# Fitting a nanobody to a TNase-like domain

How can a few loops hold a surface that mixes oily and charged groups? On this TNase-like domain-containing protein from Alphaproteobacteria, leucines, prolines and aromatic rings lay among arginines and acidic residues. A binder had to cover the nonpolar patches without stranding a charge.

Target sequence: MLLQQGLARAFPLDDIPMLNDALYAAEATARAQNIGFWASARNALYAAGDEAVMAQKAGEFAIVTGPIRSATKVDGTVYLNFGDDWRTDFTIRLLWPIRRTLPKGQRDPSWWAHKTVEVRGVLEDLNGPLVTPLAPAQIRVLPASPTRQSDPAP

Starting nanobody (VHH): EVQLAESGGGLVEPGGSLRLSCAASGRISSLYSVGWGRQAPGKQRELVATIYDNGILDYVDSVKGRFTISRDNAKNTVYLQMNSLKPEDTAVYYCNARTRAGKIPGDESWGQGTQVTVSS

Folding the sequences together gives this model.
Amino acid sequence: MLLQQGLARAFPLDDIPMLNDALYAAEATARAQNIGFWASARNALYAAGDEAVMAQKAGEFAIVTGPIRSATKVDGTVYLNFGDDWRTDFTIRLLWPIRRTLPKGQRDPSWWAHKTVEVRGVLEDLNGPLVTPLAPAQIRVLPASPTRQSDPAP
Amino acid sequence: EVQLAESGGGLVEPGGSLRLSCAASGRISSLYSVGWGRQAPGKQRELVATIYDNGILDYVDSVKGRFTISRDNAKNTVYLQMNSLKPEDTAVYYCNARTRAGKIPGDESWGQGTQVTVSS
């Protein structure tokens, strides 16, 4: 309870929810009904493969969904890669202070490989789009299904 | 290469406080991370406090709640406020910086160190 509330306080910046569980429950309900923010939130929702679009949105809040291709560790930081080109592809950076708050199995980079995740945060453009979660609750593993990745229509 | 110069070390009694300062030659706001490490006699150097480029802080458990890292980008200076000092905090304290190589950390630099001695 308190850990989730602390994670909610770190994210989002324009909302200081002490109501982390209530916020996510209300969010899920609103998303399912396409109401309010979610009726027009497609501008903030990206597939991990939309690198060029996200690169133009540096500094903006985003929610990004996609399957992780690989995970690598550099100096205690885990980088979750969504493509083969680390210079241009979307990446999630899990800094050690965030990683150590995860369940022990999830601290291992190999645990993340091939998981489909939803992550939220402010986009950076550092050799491709990057999100660095400020709290573990800002990255969530999604169930395996065809709908876990938002594909654009051909 | 970032050049780092520490100051503020000294001799202090258990329970006392010290504030370390680190002047940097490069712009610290553009670094991947800045921090402090320490090396006690006969031990390997360890990072004890870090500020990442996005403002996230990290501390090792042995100093959490007692040490506070901060930075002043205008003065290009990193600080370590050390409270409730214990004899096991006795070490040479080094300022640390890492440059950025895109998303990942680049080259690491250490200062020459400042001695902190906690003894009654």

Structures and outcomes alike came from computation, not from experiment. Residues are numbered sequentially along each chain, without an antibody numbering scheme. Each mutant was compared with the template, the best design up to then. Edited residues belong to the binder and their contact partners to the target; both chains began with an Arg100.

## 1. N54D + D58N

In CDR2, Asn54 grazed the target around Glu124 and Leu134, while Asp58 touched Pro97 and formed a salt bridge with target Arg100. The mutant came out far behind in the prediction, with no reliable binding pose. Asp54 may have been repelled by Glu124.

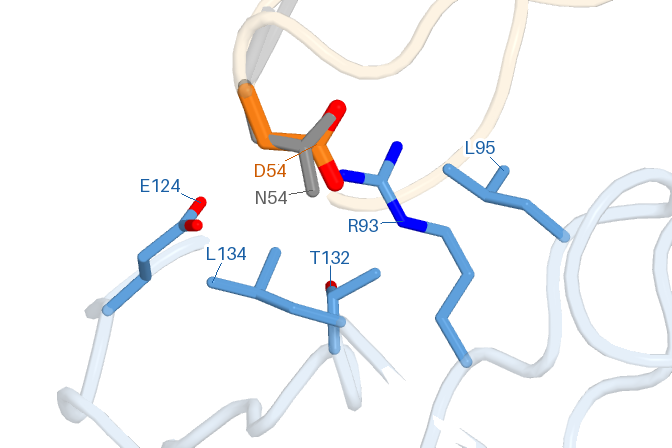
N54D laid onto the template's pose near Glu124 and Leu134, with the old side chain gray, the new one orange and target residues blue. The close-ups each come from a single predicted structure, whose polar contacts are dashed; the discussion ignores those that don't recur across predictions.

## 2. I56L + D58N

Ile56 lay against Leu95, Pro97, Ile98 and Leu134; Asp58 paired with target Arg100. These edits were predicted to be beneficial and entered the template. Leu56 kept all its partners except Pro97, Asn58 hydrogen-bonded to the arginine, and binder Tyr32 gained a hydrogen bond to Thr77. A neutral partner apparently sufficed for the arginine, casting suspicion on Asp54 in mutant 1.

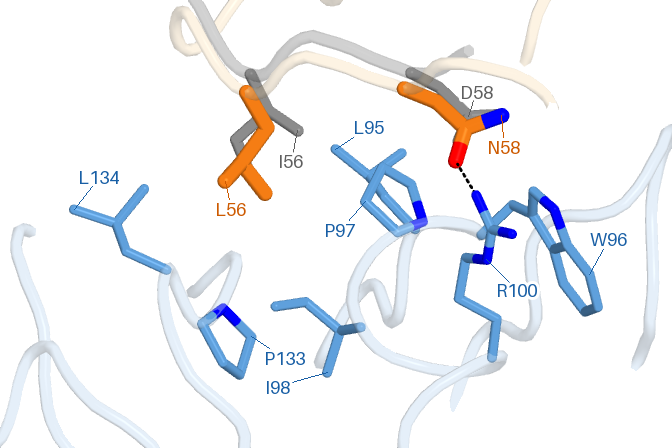
I56L + D58N beside Leu95, Pro97, Ile98, Leu134 and target Arg100.

## 3. D53A + L57F + G102Q

Asp53 formed a salt bridge with Arg93, Leu57 skimmed Pro97, and Gly102 in CDR3 brushed Leu126 and Asn127. The prediction put this mutant far behind, and its placement was uncertain. Losing the salt bridge or crowding the interface could each have been responsible.

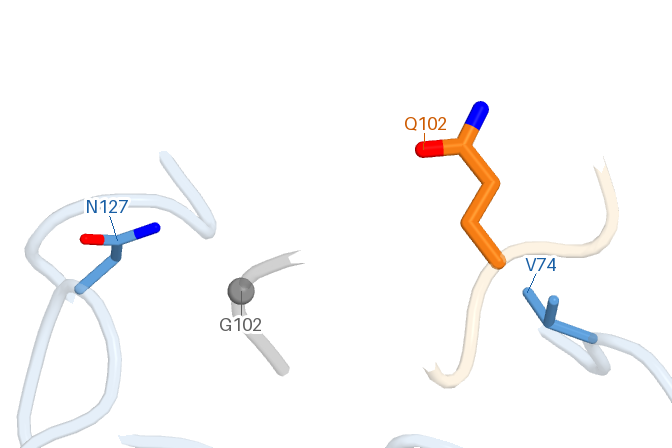
G102Q laid onto the template's pose near Val74 and Asn127.

## 4. N58D + R98V

Asn58 hydrogen-bonded to target Arg100, and Arg98 in CDR3 paired with Asp75. The mutant came out behind in the prediction. Asp58 restored its salt bridge, but Val98 found no lasting partner. Regaining one ion pair seemingly did not repay losing another.

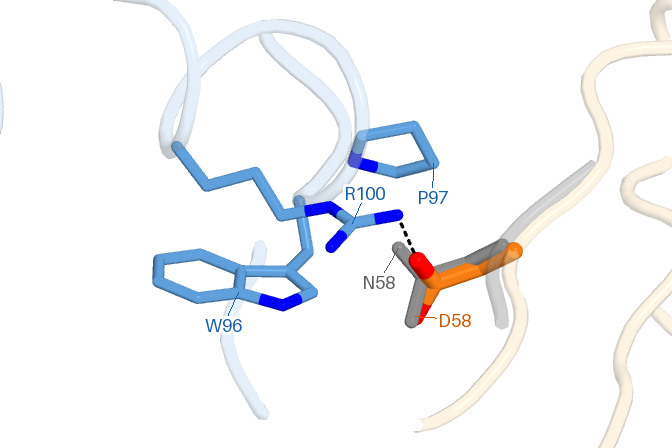
N58D beside Trp96, Pro97 and target Arg100.

## 5. L56I + G102S + P105D

Leu56 covered Leu95, Ile98 and Leu134, Gly102 lay near Asn127, and Pro105 rested on Val74. The combination was predicted to be strongly deleterious, yielding no dependable pose. Asp105 probably suited the nonpolar Val74 poorly and risked repulsion from neighboring Asp75.

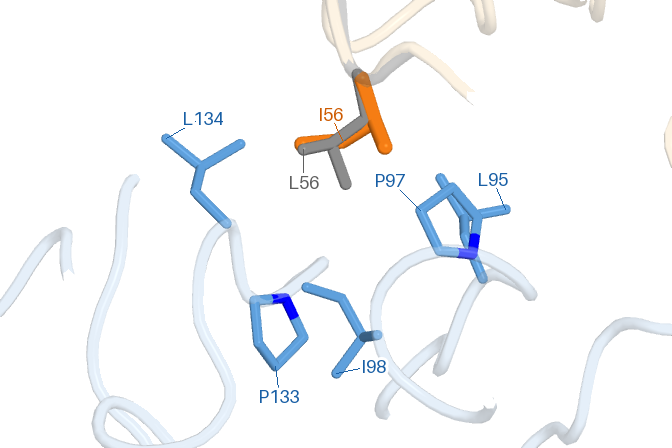
L56I laid onto the template's pose among Leu95, Ile98 and Leu134.

## 6. N54M + L56V

Asn54 only skirted Thr132 and Leu134, beside the patch covered by Leu56. In the prediction, this pair fell behind. Met54 reached Glu124, Thr132 and Leu134, but Val56 touched only Leu95 and Pro97, and binder Arg100 left Leu126. Valine may have been too short for the patch.

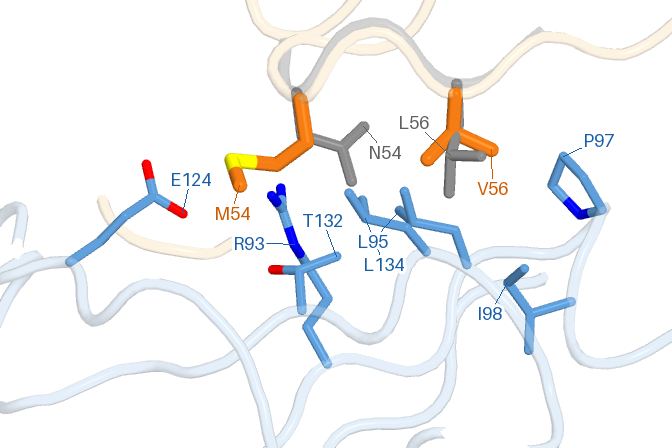
N54M + L56V near Leu95, Pro97, Thr132 and Leu134.

## 7. R98H + P105L

Arg98 paired with Asp75, and Pro105 met the adjacent Val74. The mutant came out far behind in the prediction and lacked a credible pose. Histidine, shorter and mostly neutral, probably could not sustain the salt bridge, and removing proline may have loosened CDR3.

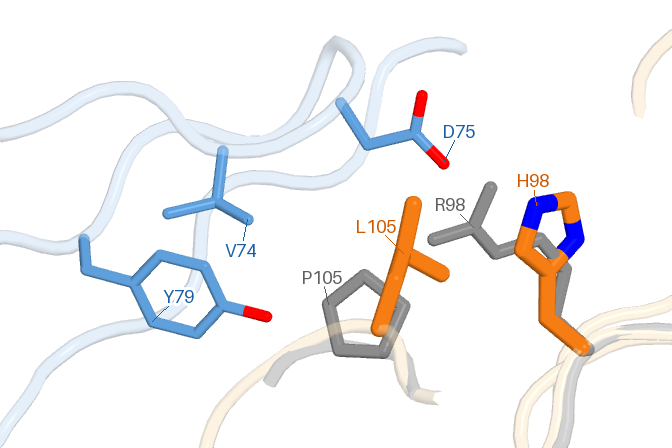
R98H + P105L laid onto the template's pose near Val74, Asp75 and Tyr79.

## 8. L31F + I104G

Leu31 in CDR1 had no consistent partner, whereas Ile104 lay against Val74 and Tyr79. The edits were predicted to be deleterious. Phe31 likewise found no partner, Gly104 scarcely reached Tyr79, and binder Lys103 lost Gly128. Stripping away the nonpolar side chain at 104 was the likelier cost.

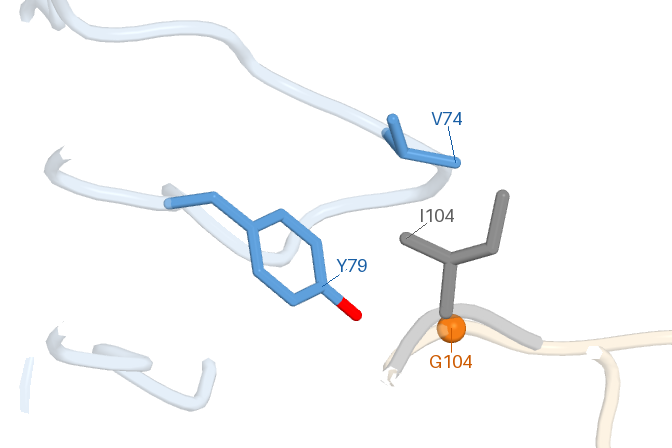
I104G beside Val74 and Tyr79.

## 9. L56N + R100F + I104M

Leu56 covered its nonpolar patch, binder Arg100 touched Leu126 near the like-charged Arg93, and Ile104 met Val74 and Tyr79. The prediction placed the mutant behind. Phe100 and Met104 kept the packing, but Asn56 traded its partners for Pro97 and a hydrogen bond to the Leu134 backbone. Binder Lys103 gained Tyr79 packing but lost Asp89 and Gly128. Uncovering the patch plausibly outweighed removing the repulsion.

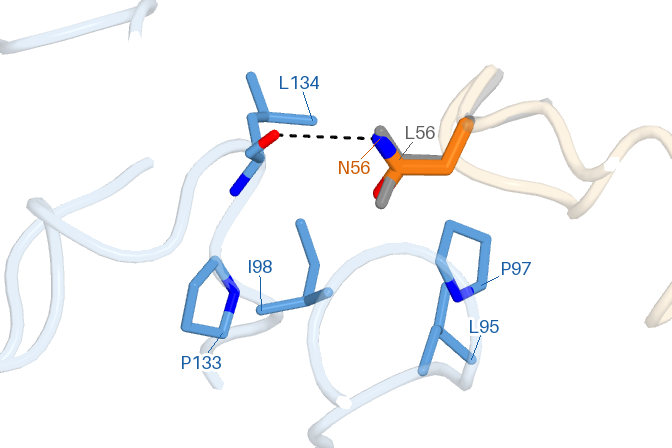
L56N among Leu95, Pro97, Ile98 and Leu134.

## 10. L57V + R100V

Leu57 skimmed Pro97, and binder Arg100 leaned on Leu126. This mutant also came out behind in the prediction. Val57 remained peripheral, while Val100 lost steady contact with the target, suggesting that the long side chain had been useful despite its charge.

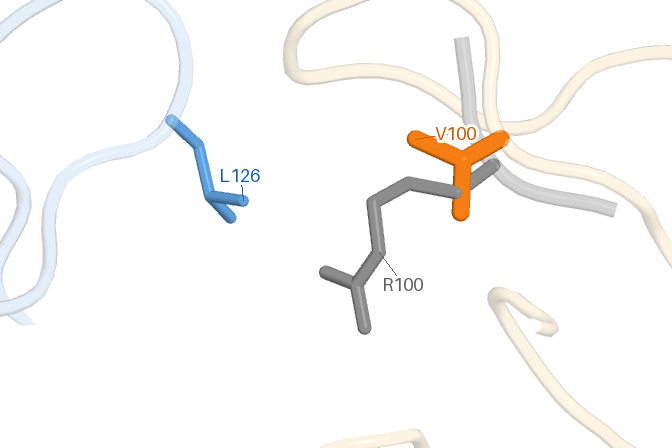
R100V near Leu126.

## 11. N54D + L56F + L57P

Asn54 grazed Thr132 and Leu134, Leu56 sat on the nonpolar patch, and Leu57 skimmed Pro97. A strongly deleterious effect was predicted, with no trustworthy pose. Asp54 was again suspect, though a bulky ring or proline's backbone constraint could also have disrupted CDR2.

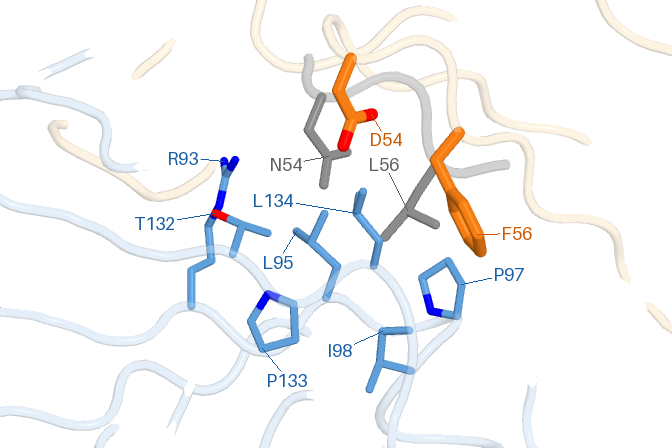
N54D + L56F laid onto the template's pose near Leu95, Ile98, Thr132 and Leu134.

## 12. N54V + I104L

Asn54 made only glancing contacts, and Ile104 touched Val74 and Tyr79. The mutant came out ahead in the prediction and became the template. Val54 settled against Thr132 and Leu134, and Leu104 kept both partners, although binder Asp53 now approached the like-charged Glu124. Firmer nonpolar packing at 54 was a plausible reason.

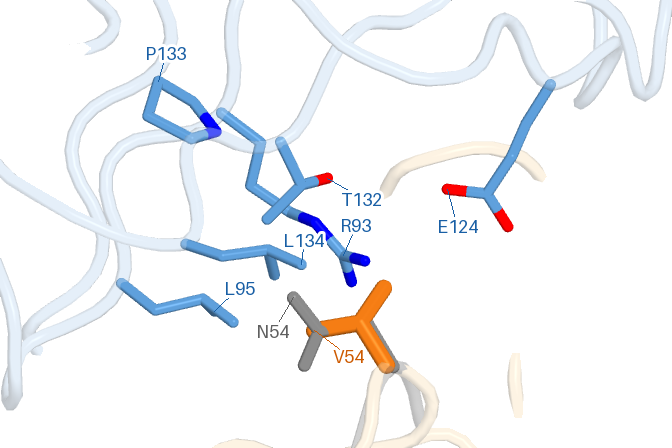
N54V beside Thr132 and Leu134.

## 13. V54N + L56I

Val54 touched Thr132 and Leu134; Leu56 covered Leu95, Ile98 and Leu134. These two reversions were predicted to be strongly deleterious. Asn54 again merely grazed the surface, and Ile56 exchanged Ile98 for Pro97. Looser packing around the patch probably contributed, though the contacts hardly explained so large a drop.

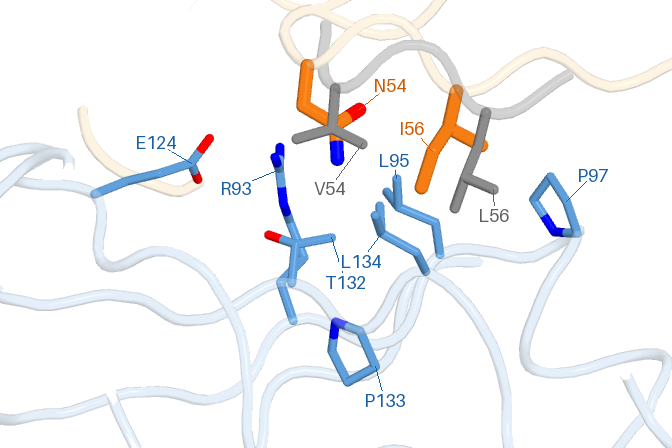
V54N + L56I near Leu95, Pro97, Thr132 and Leu134.

## 14. D53E + L57I + Y59F

Asp53 paired with Arg93, Leu57 skimmed Pro97, and the Tyr59 backbone hydrogen-bonded to target Arg100. The mutant fell behind in the prediction. All these interactions survived, and binder Leu56 added Pro97, so the contacts left the result unexplained.

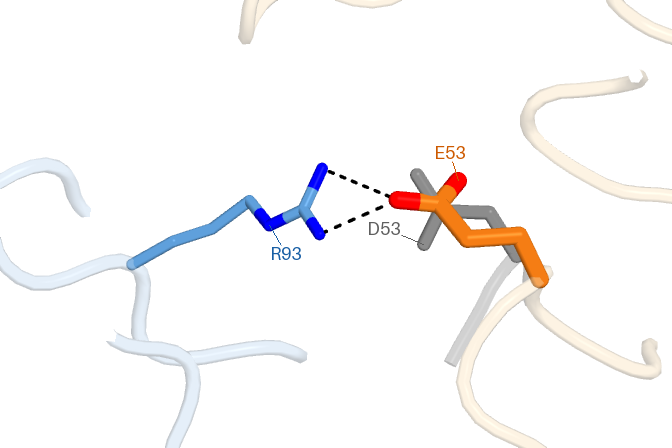
D53E beside Arg93.

## 15. Y52W + L57I + G102A

Tyr52 lay on Leu95 and Pro97, Leu57 skimmed Pro97, and Gly102 brushed Leu126 and Asn127. Predicted to be beneficial, all three edits joined the template. Trp52 kept both partners, Ile57 stayed peripheral, Ala102 pressed against Asn127, and binder Asn58 gained Trp96. The larger ring and added methyl may have filled spare space.

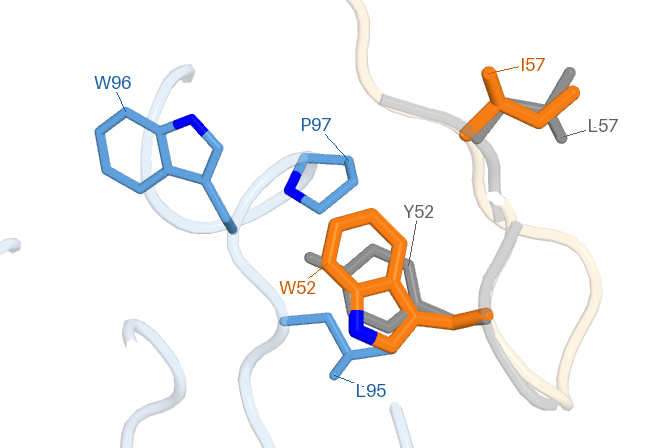
Y52W + L57I beside Leu95, Trp96 and Pro97.

## 16. N58M + R100L

Asn58 touched Trp96 and Pro97 and hydrogen-bonded to target Arg100; the binder's own Arg100 grazed Glu124 and Leu126. The pair came out behind in the prediction. Met58 touched the same residues without the hydrogen bond, and Leu100 met Leu126. Binder Tyr59 lost its backbone bond, and binder Tyr32 exchanged Tyr79 and Arg93 for Leu95. The added packing apparently could not replace the polar contacts.

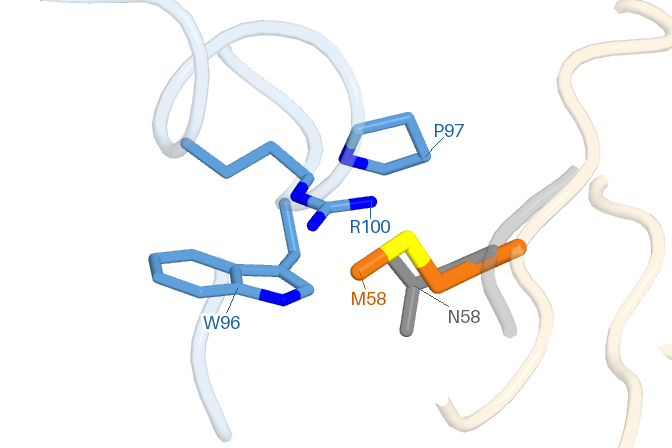
N58M beside Trp96, Pro97 and target Arg100.

## 17. N58W + L104A

Asn58 contacted Trp96, Pro97 and target Arg100, while Leu104 now lay against Tyr79 and Trp86. These edits were predicted to be deleterious. Trp58 kept only Trp96, and Ala104 only Trp86. Target Arg100 also lost binder Tyr59 and Asp61, perhaps because the bulky ring displaced it.

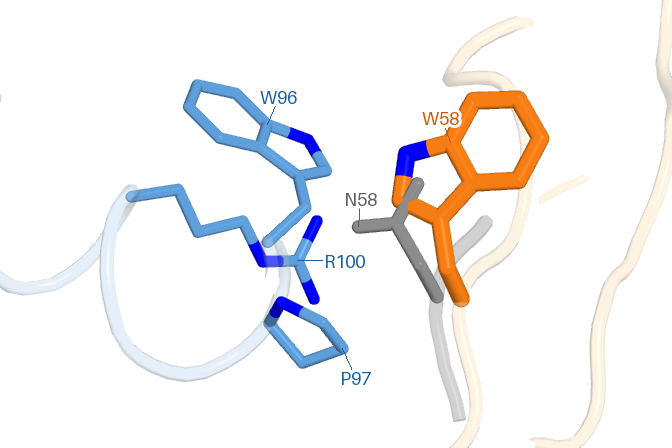
N58W beside Trp96, Pro97 and target Arg100.

## 18. Y32L + Y59R + K103L

Tyr32 hydrogen-bonded to Thr77 and Tyr79, and the Tyr59 backbone to target Arg100. Lys103 hydrogen-bonded to Thr91 and the Trp86 and Asp89 backbones while lying along Leu126, Gly128 and Leu130. The prediction put the mutant far behind, without a convincing pose. Leucines could not supply those side-chain hydrogen bonds, and Arg59 may have repelled the target's arginine.

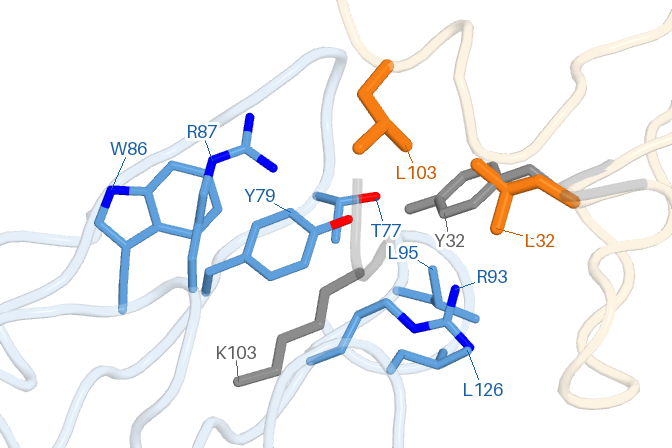
Y32L + K103L laid onto the template's pose near Thr77, Tyr79, Trp86 and Leu126.

## What this target wants from a binder

The best design was mutant 15, which carried Y52W + N54V + I56L + L57I + D58N + G102A + I104L. It came out far ahead of the start in the prediction, with a confidently modelled interface.

Final sequence: EVQLAESGGGLVEPGGSLRLSCAASGRISSLYSVGWGRQAPGKQRELVATIWDVGLINYVDSVKGRFTISRDNAKNTVYLQMNSLKPEDTAVYYCNARTRAAKLPGDESWGQGTQVTVSS

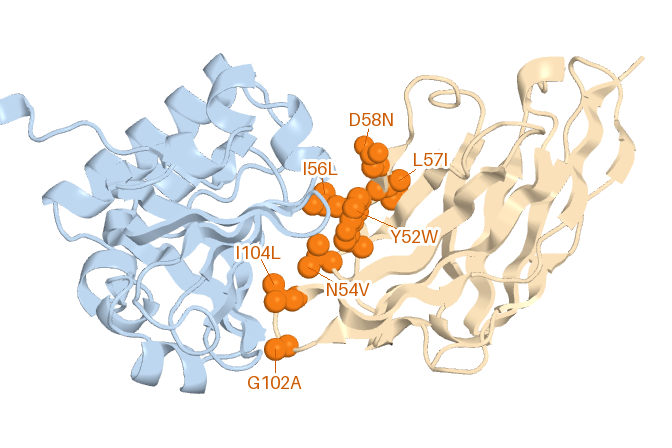
The final complex, with the target pale blue, the binder pale orange and side chains that differ from the start as orange spheres.

Because edits always came in groups, each preference remained an inference. In CDR2, the predictions favored nonpolar cover for the target surface formed by Leu95, Pro97, Ile98 and Leu134: a large aromatic at 52, valine at 54 and leucine at 56. In CDR3, they favored alanine at 102, leucine at 104 against target Tyr79 and Trp86, and proline at 105 against target Val74.

They also favored keeping the polar anchors. Binder Asp53 and Arg98 paired with target Arg93 and Asp75, while binder Asn58, the Tyr59 backbone and framework Asp61 held target Arg100. Binder Tyr32 and Lys103 each combined hydrogen bonding with packing.

The predictions disfavored designs with an acid at binder position 54 or 105, a short or polar residue at 56, a bulky nonpolar one at 58, a tiny one at 104, or a replacement for the binder's Arg100. Overall, they favored filling nonpolar gaps while preserving the surrounding polar network.